Researcher: The target is a bacterial DUF2190 family protein, with this sequence: MANVPWQGKIIKANDDGTIYMKPGSAGGVESGMEFAVYSEGEDLIDPDTGLSLGSEEKKIGKIKVVQDIGDGKACKAIVISGSGFETGNLVRVK

The starting nanobody, numbered sequentially along its chain, is: QVQLQESGGGLVQAGGSLRLSCAASGYTDFIRVMGWYRQAPGKEREFVAAITRSGSALYADSVKGRFTISRDNAKNTVYLQMNSLKPEDTAVYYCAATVHLYEPKVYWGQGTQVTVSS

A model of the two together, with the target as the first chain:
């Protein structure tokens, strides 16, 4: 069987430290869970193959889930540490 | 998983044009780079063109000036406009997409035949 590692995405980051992200409970997210958040640089293309080498990633902080939203499609979280959260940032277990 | 479906291939006379399309479906939220490759009979698959999420494109030397890659991120679709086609462009054209989770993973389409007659 093929497995896809869990990875979420920031939907919106507010100035008051509240965060909306996807998924919510439909993707196994529960209140109290903590996640690391990463920003990304530009996509890197191998000039010899045309394939992606990924992008430079930087851990920018951590968030804690506080509320399920949209019937589990999304959730609300608060910032525990870090700054500079933006729409599209990656959300991971660690 | 990501599924890729190419379309737009066919038979064309030298000097003609074709436009290929490739639509991605499934787990598309983390698609990064999309591209086109081709494989002629008896040859290895070769790079044709690639495009980033921001629209930056890279081309193989053999197609520069004749082929244009573009993408519609909202539709998760990549296109290849092929102009001034030559018999040596005859190949099966494959779409590729890189999904970035923890590590990049490349998904491939099934291919579409392009045949350029002299």
């Amino acid at each position: 069987m093929a497995n896809v590692p869990w990875q979420g995405k920031i939907i919106k980051a507010n100035d008051d430290g509240t965060i909306y992200m996807k998924p919510g409970s439909a993707g196994g997210v529960e209140s109290g869970m903590e996640f690391a958040v990463y920003s990304e640089g530009e996509d890197l293309i191998d000039p010899d193959t045309g394939l992606s080498l990924g992008s430079e990633e930087k851990k920018i902080g951590k968030i804690k889930v506080v509320q399920d939203i949209g019937d589990g499609k999304a959730c609300k979280a608060i910032v525990i540490s870090g700054s500079g959260f933006e729409t599209g940032n990656l959300v991971r277990v660690k | 998983q990501v599924q890729l479906q190419e379309s737009g291939g066919g038979l064309v006379q030298a000097g003609g044009s074709l436009r290929l399309s490739c639509a991605a479906s499934g787990y598309t939220d983390f698609i990064r780079v999309m591209g086109w490759y081709r494989q002629a009979p008896g040859k290895e698959r070769e790079f044709v063109a690639a495009i980033t999420r921001s629209g930056s494109a890279l081309y193989a030397d053999s197609v520069k000036g004749r082929f244009t890659i573009s993408r519609d991120n909202a539709k998760n679709t990549v296109y290849l406009q092929m102009n001034s086609l030559k018999p040596e462009d005859t190949a099966v054209y494959y779409c590729a997409a890189t999904v970035h989770l923890y590590e990049p993973k490349v998904y491939w389409g099934q291919g579409t035949q392009v045949t350029v007659s002299s």

Modeller: All structures and binding outcomes here are computed, not measured.

Researcher: The first candidate is Thr52Asp, in CDR2, where the threonine rests against the target's Asp43 and Ile45. What happens?

Modeller: It is predicted to diminish binding, and no reliable pose emerges. A carboxylate would probably be repelled by Asp43 and make a poor neighbour for the nonpolar Ile45.

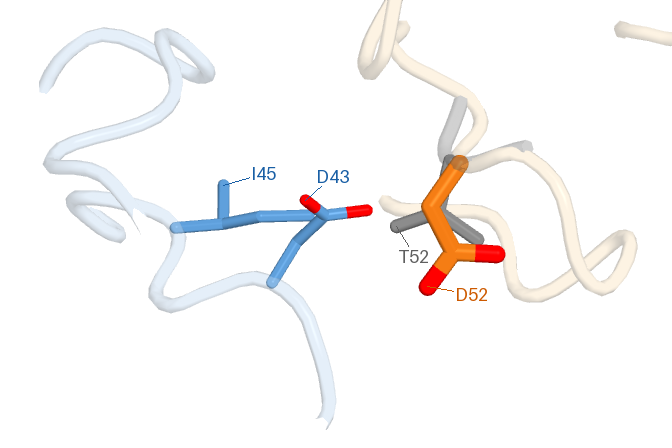
Thr52Asp beside the target's Asp43 and Ile45, with the old side chain in gray, the new one in orange and target residues in blue. Throughout, dashed lines are the polar contacts of just the one model drawn; some don't hold up in repeat predictions, and the text doesn't count them.

Researcher: What about Thr98Tyr in CDR3? That threonine touches the target's Ser52.

Modeller: The mutation is predicted to be very harmful, leaving the binder's placement uncertain. Ser52 belongs to a strand, and a large, rigid ring may not fit against it.

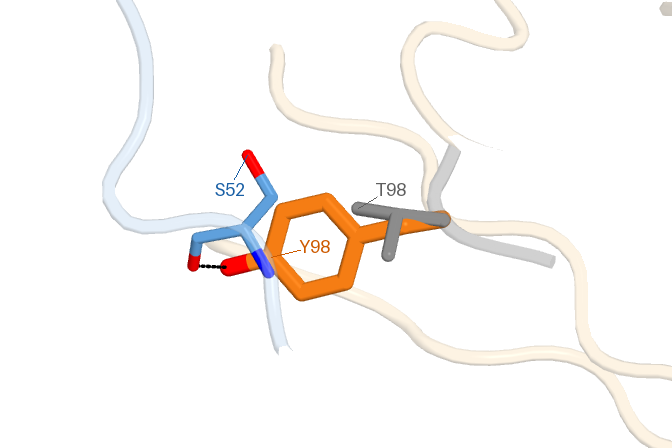
Thr98Tyr with the target's Ser52.

Researcher: In CDR1, Arg32 forms salt bridges with the target's Glu40 and Asp43 and a hydrogen bond to Ser55. How does Arg32Lys fare?

Modeller: It is predicted to boost binding, so this candidate becomes the parent sequence. Lysine keeps the Glu40 and Ser55 interactions, pairs with the target's Glu57, and lies against Asp43 and Gly54. Elsewhere, the binder's Arg53, His100 and Tyr102 gain contacts. The slimmer side chain may let the loops settle while still supplying positive charge to this acidic patch.

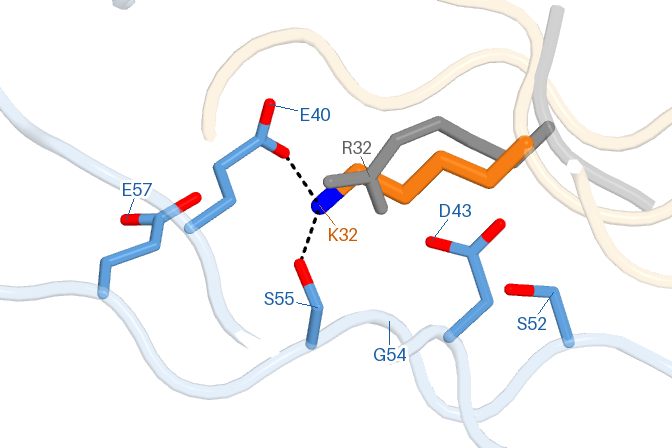
Arg32Lys among the target's Glu40, Asp43, Gly54, Ser55 and Glu57.

Researcher: Ala50, in CDR2, sits against the target's Ile45 and Gly50. What does Ala50Tyr do?

Modeller: It is predicted to diminish binding sharply, and the complex cannot be modelled with confidence. Glycine lets a partner come right up to the backbone, so there is probably room for a methyl group but not a ring.

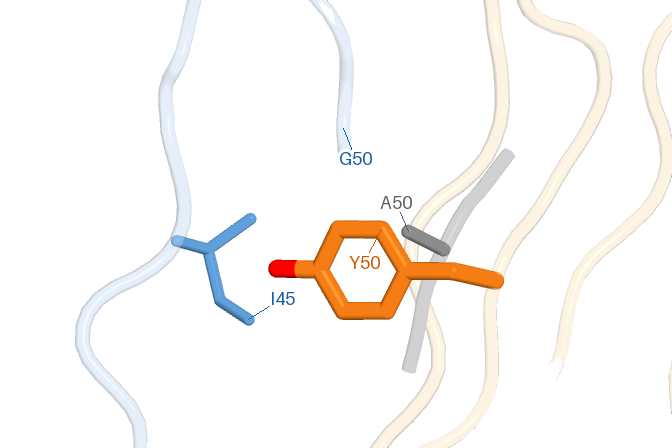
Ala50Tyr near the target's Ile45 and Gly50.

Researcher: Suppose the binder's Thr52, still touching the target's Asp43 and Ile45, is changed by Thr52Leu.

Modeller: That is predicted to be very harmful, with no dependable pose. Since both aspartate and leucine lose out, the site seems to suit threonine's compact, uncharged, branched shape.

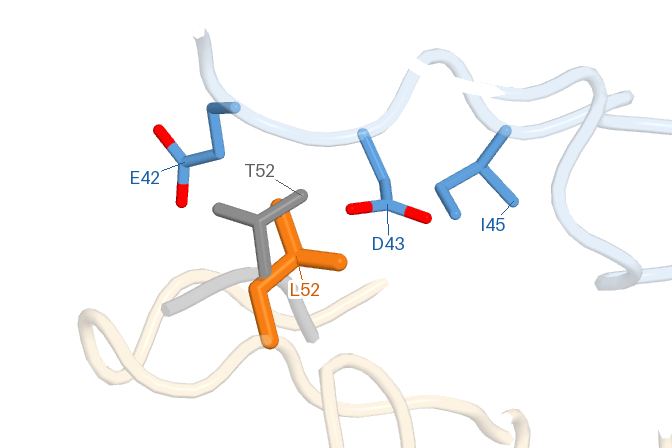
Thr52Leu with the target's Glu42, Asp43 and Ile45.

Researcher: His100, in CDR3, contacts the target's Ser52 and Gly54, and hydrogen-bonds to Ser52 and, through its own backbone, to Gln7. What about His100Arg?

Modeller: This is predicted to diminish binding greatly, and no convincing arrangement appears. A long, charged side chain may be unable to copy the way a small polar ring lies along the strand.

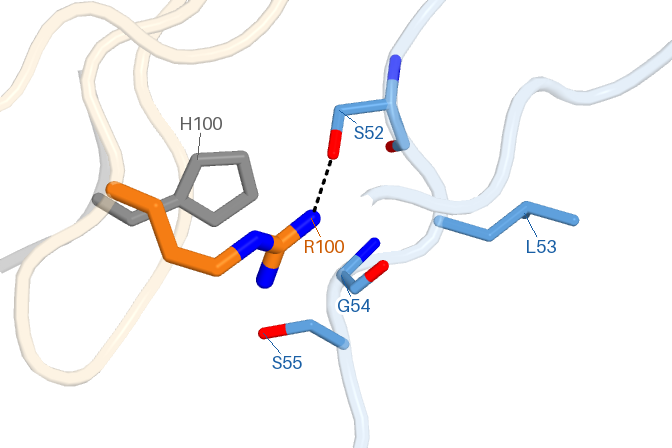
His100Arg beside the target's Ser52, Leu53, Gly54 and Ser55.

Researcher: Another candidate combines Leu58Val and His100Phe. Leu58, in CDR2, touches the target's Ile45 and Pro47, and His100 has the contacts just described.

Modeller: Together they are predicted to be very harmful. Valine keeps both of leucine's partners. Phenylalanine meets the target's Leu53 and Gly54 but loses the hydrogen bonds to Ser52 and Gln7, while the binder's Lys32 loses touch with Asp43 and Glu57. The missing hydrogen bonds are a plausible cause, though neither mutation can be blamed alone.

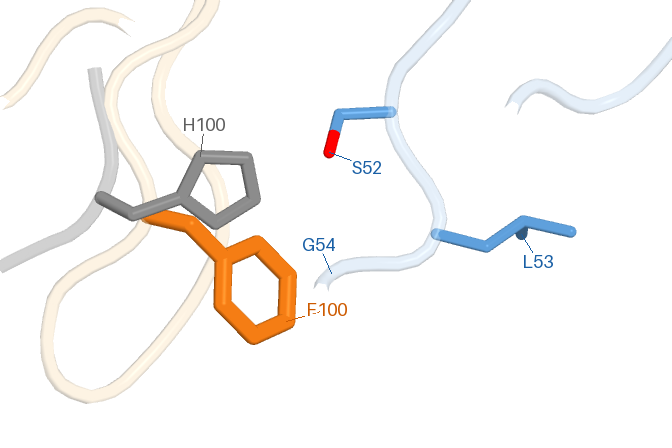
His100Phe with the target's Ser52, Leu53 and Gly54.

Researcher: Arg53, in CDR2, makes salt bridges with the target's Glu40 and Asp43, and its backbone also bonds to Asp43. How does Arg53Lys do?

Modeller: It is predicted to diminish binding severely, and the pose becomes unreliable. Charge alone seems insufficient here. Arginine's broad guanidinium group can probably span the two carboxylates in a way that lysine's amine cannot.

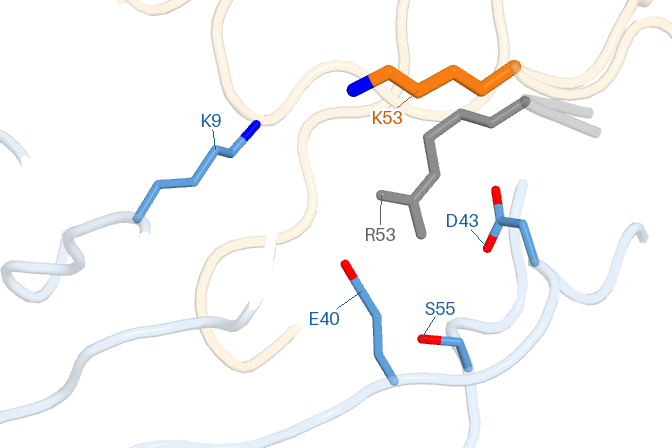
Arg53Lys near the target's Lys9, Glu40, Asp43 and Ser55.

Researcher: Consider Thr98Met with Leu101Gly, both in CDR3. Thr98 touches the target's Ser52, and Leu101 lies against its Val4 and Gln7.

Modeller: The pair is predicted to be helpful, and both mutations enter the parent sequence. Methionine keeps Ser52 and reaches the target's Leu51, while glycine only grazes its Pro5 and Arg92. Some contacts disappear, including the binder's Tyr37 with Leu51 and the Lys32 salt bridge to Glu57. Flexible methionine may fit where tyrosine could not, and glycine may relax the loop, but their contributions cannot be separated.

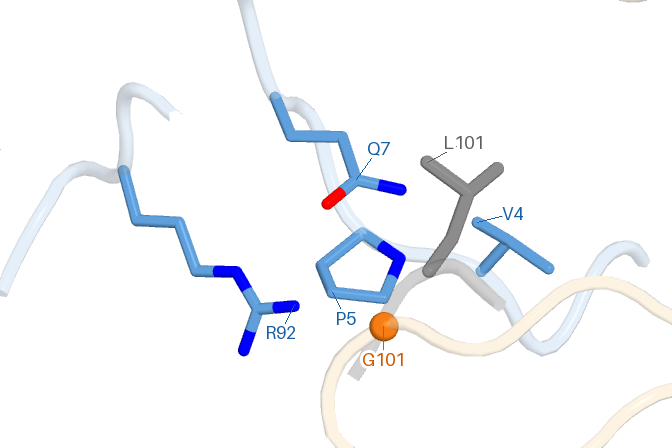
Leu101Gly with the target's Val4, Pro5, Gln7 and Arg92.

Researcher: Val33, in CDR1, nestles against the target's Ile45 and Ser52. What comes of Val33Thr?

Modeller: It is predicted to be very harmful, with no trustworthy pose. The two side chains are nearly the same shape, so the likely cost is burying a hydroxyl where a methyl group met Ile45.

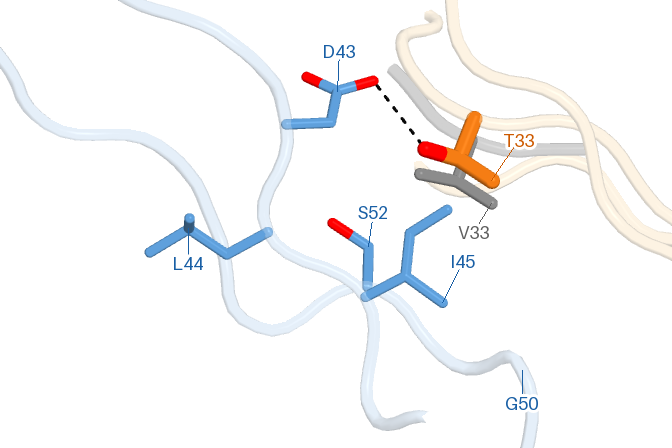
Val33Thr among the target's Asp43, Leu44, Ile45, Gly50 and Ser52.

Researcher: And Leu58Lys? In this parent sequence, the leucine leans on the target's Pro47.

Modeller: The mutation is predicted to diminish binding markedly, and the binder's position is left in doubt. Lysine may cover the proline less well, but that single contact hardly explains so large a drop.

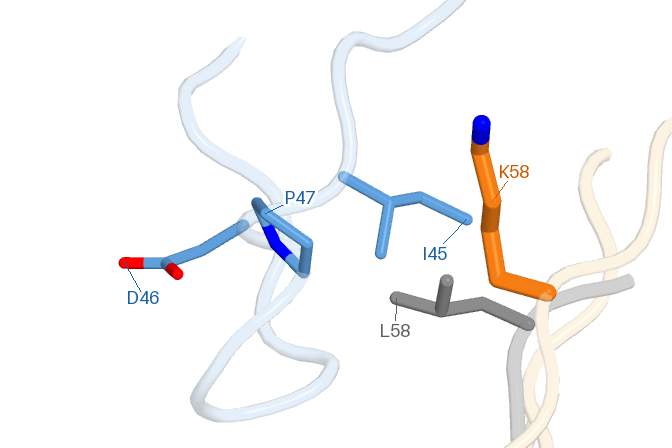
Leu58Lys beside the target's Ile45, Asp46 and Pro47.

Researcher: What about Arg53Asn, replacing the arginine that bridges the target's Glu40 and Asp43?

Modeller: This is predicted to be very harmful and yields no credible pose. Asparagine is short and neutral, so it presumably offers neither the reach nor the charge those acids favor.

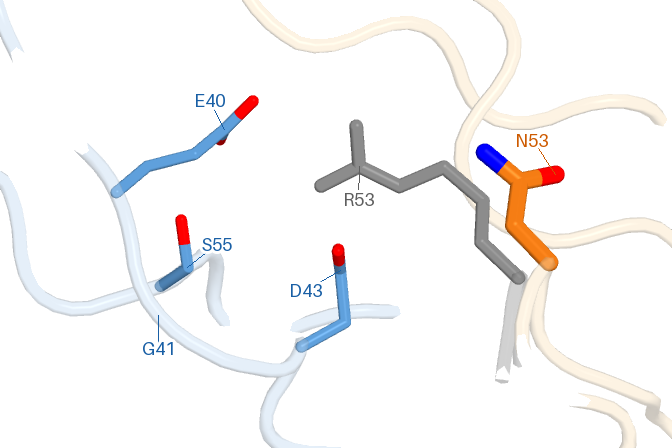
Arg53Asn with the target's Glu40, Gly41, Asp43 and Ser55.

Researcher: Pro104, in CDR3, has no consistent contact with the target. How does Pro104Leu turn out?

Modeller: It is predicted to boost binding and joins the parent sequence. Leucine makes a hydrophobic contact with the target's Leu51. The binder's Tyr102 now meets the target's Asn3 and forms a backbone-to-backbone hydrogen bond with it, although His100 loses its bond to Gln7. Covering Leu51 probably helps, and removing proline's constraint may let the loop shift.

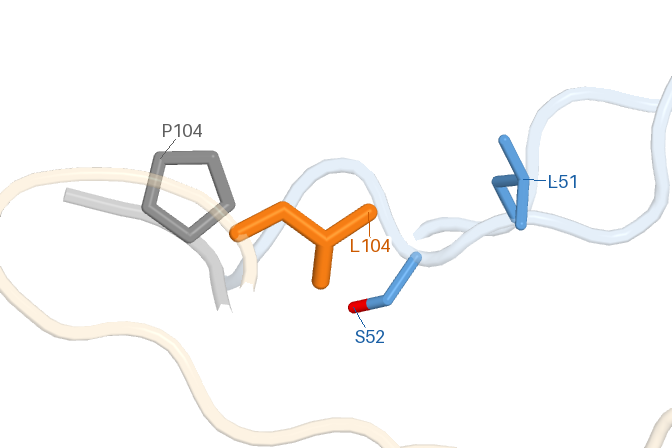
Pro104Leu near the target's Leu51 and Ser52.

Researcher: Does Arg53His make a difference? The arginine still holds the target's Glu40 and Asp43.

Modeller: It is predicted to diminish binding substantially. Histidine only brushes Asp43, the salt bridges and backbone bond vanish, and the binder's Lys32 loses contact with the target's Gly54. Along with lysine and asparagine, this suggests the site needs arginine's combination of length, charge and shape.

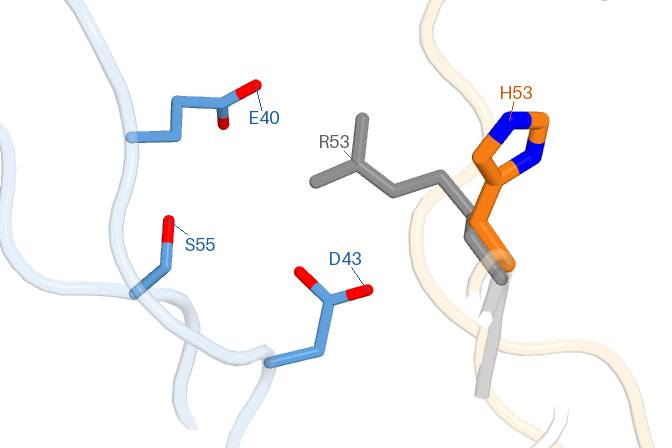
Arg53His with the target's Glu40, Asp43 and Ser55.

Researcher: Take Leu58Tyr with Tyr102Phe. Leu58 now touches the target's Ile45 and Pro47, while Tyr102 lies against its Asn3 and Pro5 and shares a backbone bond with Asn3.

Modeller: The combination is predicted to be harmless but no gain, so the parent sequence stays. Tyr58 keeps only Ile45, and the binder's Ala50 loses its contact with that residue. Phe102 preserves the tyrosine's interactions, suggesting that the hydroxyl matters little, though the two mutations could offset each other.

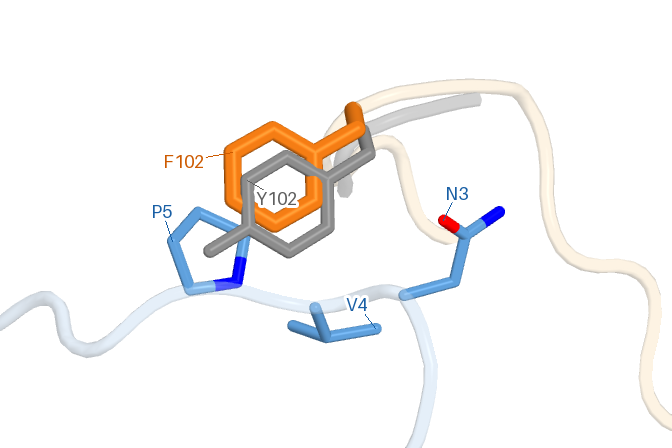
Tyr102Phe beside the target's Asn3, Val4 and Pro5.

Researcher: Lys105, in CDR3, makes no lasting contact with the target. What is the effect of Lys105Gln?

Modeller: It is predicted to be helpful and is carried into the parent sequence. Glutamine settles against the target's Asn3, and the binder's Tyr27 gains a contact with Met1. A neutral amide may sit more comfortably than a positive charge beside the target's N-terminal segment.

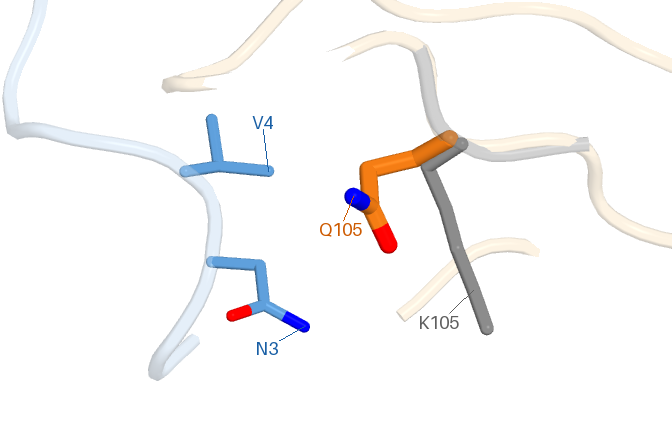
Lys105Gln with the target's Asn3 and Val4.

Researcher: Tyr27, in CDR1, touches the target's Met1 and Val4 and hydrogen-bonds to Gln7. What about Tyr27Arg?

Modeller: That is predicted to diminish binding. Arginine holds no stable contact with the target. The aromatic ring probably gives Met1 and Val4 a nonpolar surface that a mobile, charged side chain cannot supply.

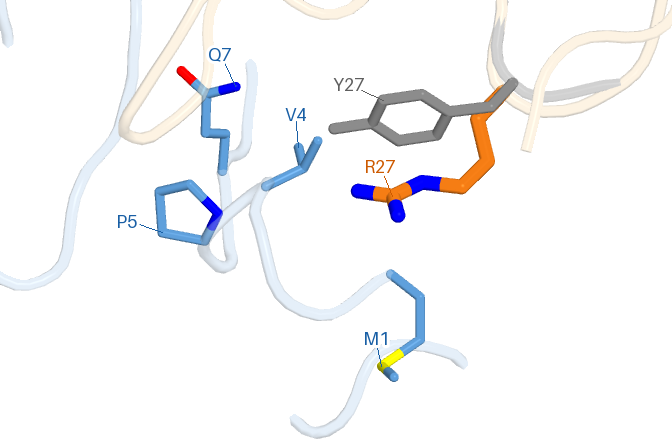
Tyr27Arg near the target's Met1, Val4, Pro5 and Gln7.

Researcher: How does Leu58Arg compare, with the leucine again against the target's Ile45 and Pro47?

Modeller: It is predicted to be harmless, leaving binding about the same, and is not adopted. Arginine retains Ile45 but not Pro47, and the binder's Arg53 sits less closely against the target's Asp43. Positive charge therefore seems tolerable here. The contacts do not explain why lysine fares so much worse, though it is judged against an earlier parent sequence.

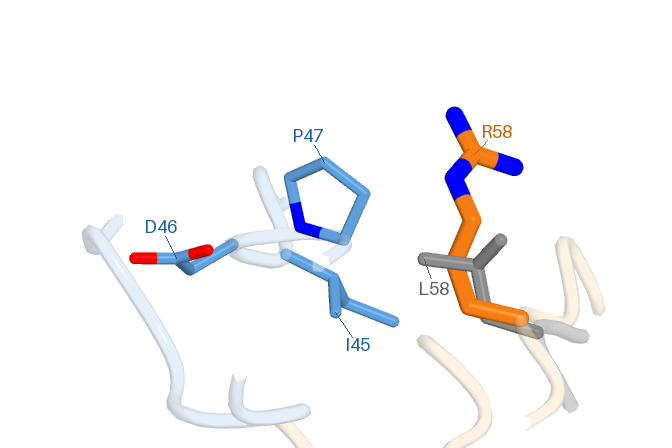
Leu58Arg with the target's Ile45, Asp46 and Pro47.

Researcher: Asp29, in CDR1, forms a salt bridge with the target's Lys22 and a backbone hydrogen bond to Lys9. What does Asp29Tyr give?

Modeller: It is predicted to be harmful. Tyrosine keeps the backbone bond, lies along both lysines and hydrogen-bonds to Lys22, but the salt bridge is gone. The added contact apparently does not make up for losing the negative charge.

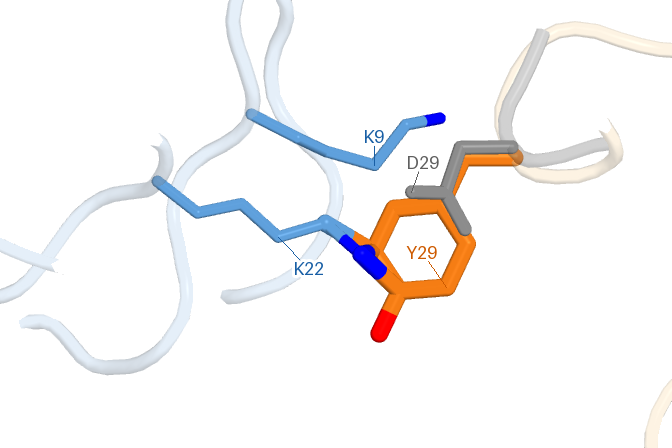
Asp29Tyr beside the target's Lys9 and Lys22.

Researcher: Which design comes out best overall?

Modeller: The one carrying Arg32Lys, Thr98Met, Leu101Gly, Pro104Leu and Lys105Gln. It is predicted to bind far better than the starting nanobody, and its interface is modelled with confidence. Its sequence is: QVQLQESGGGLVQAGGSLRLSCAASGYTDFIKVMGWYRQAPGKEREFVAAITRSGSALYADSVKGRFTISRDNAKNTVYLQMNSLKPEDTAVYYCAAMVHGYELQVYWGQGTQVTVSS

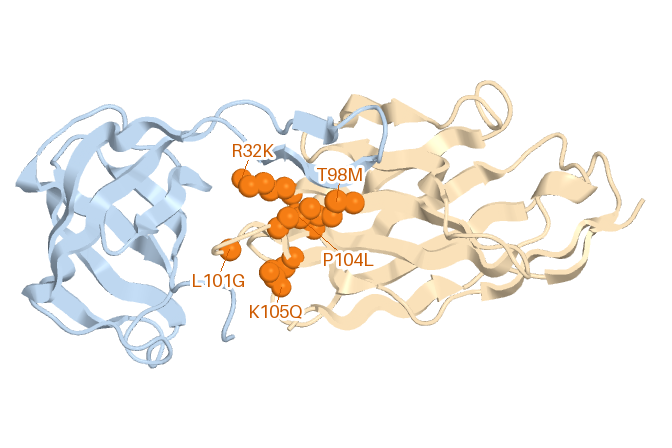
The whole final complex, with the target in pale blue, the binder in pale orange and the side chains that differ from the start as orange spheres.

Researcher: So what does this target want from a binder?

Modeller: The predictions favor specific charged partners. The target's acidic patch at Glu40 and Asp43 is best met by lysine at binder position 32 and arginine at 53, while its Lys22 prefers the aspartate at 29.

Around the target's Ile45, Gly50 and Ser52, they favor a close fit from the binder's compact Val33, Ala50 and Thr52, with His100 hydrogen-bonding along the strand. The target's Leu51 suits nonpolar side chains, namely leucine at 104 and methionine at 98, the latter supported only together with glycine at 101. The target's N-terminal segment is best served by aromatic rings at 27 and 102 and glutamine at 105. The binder's Phe30, Tyr37, Phe47 and Ser54 also contact the target, but their importance is untested.

The predictions argue against bulky rings at 50 or 98, aspartate or leucine at 52, a hydroxyl at 33, arginine at 27 or 100, and giving up Arg53 or Asp29. Position 58 accepts some variety, though not lysine, and nothing tried there improves on leucine.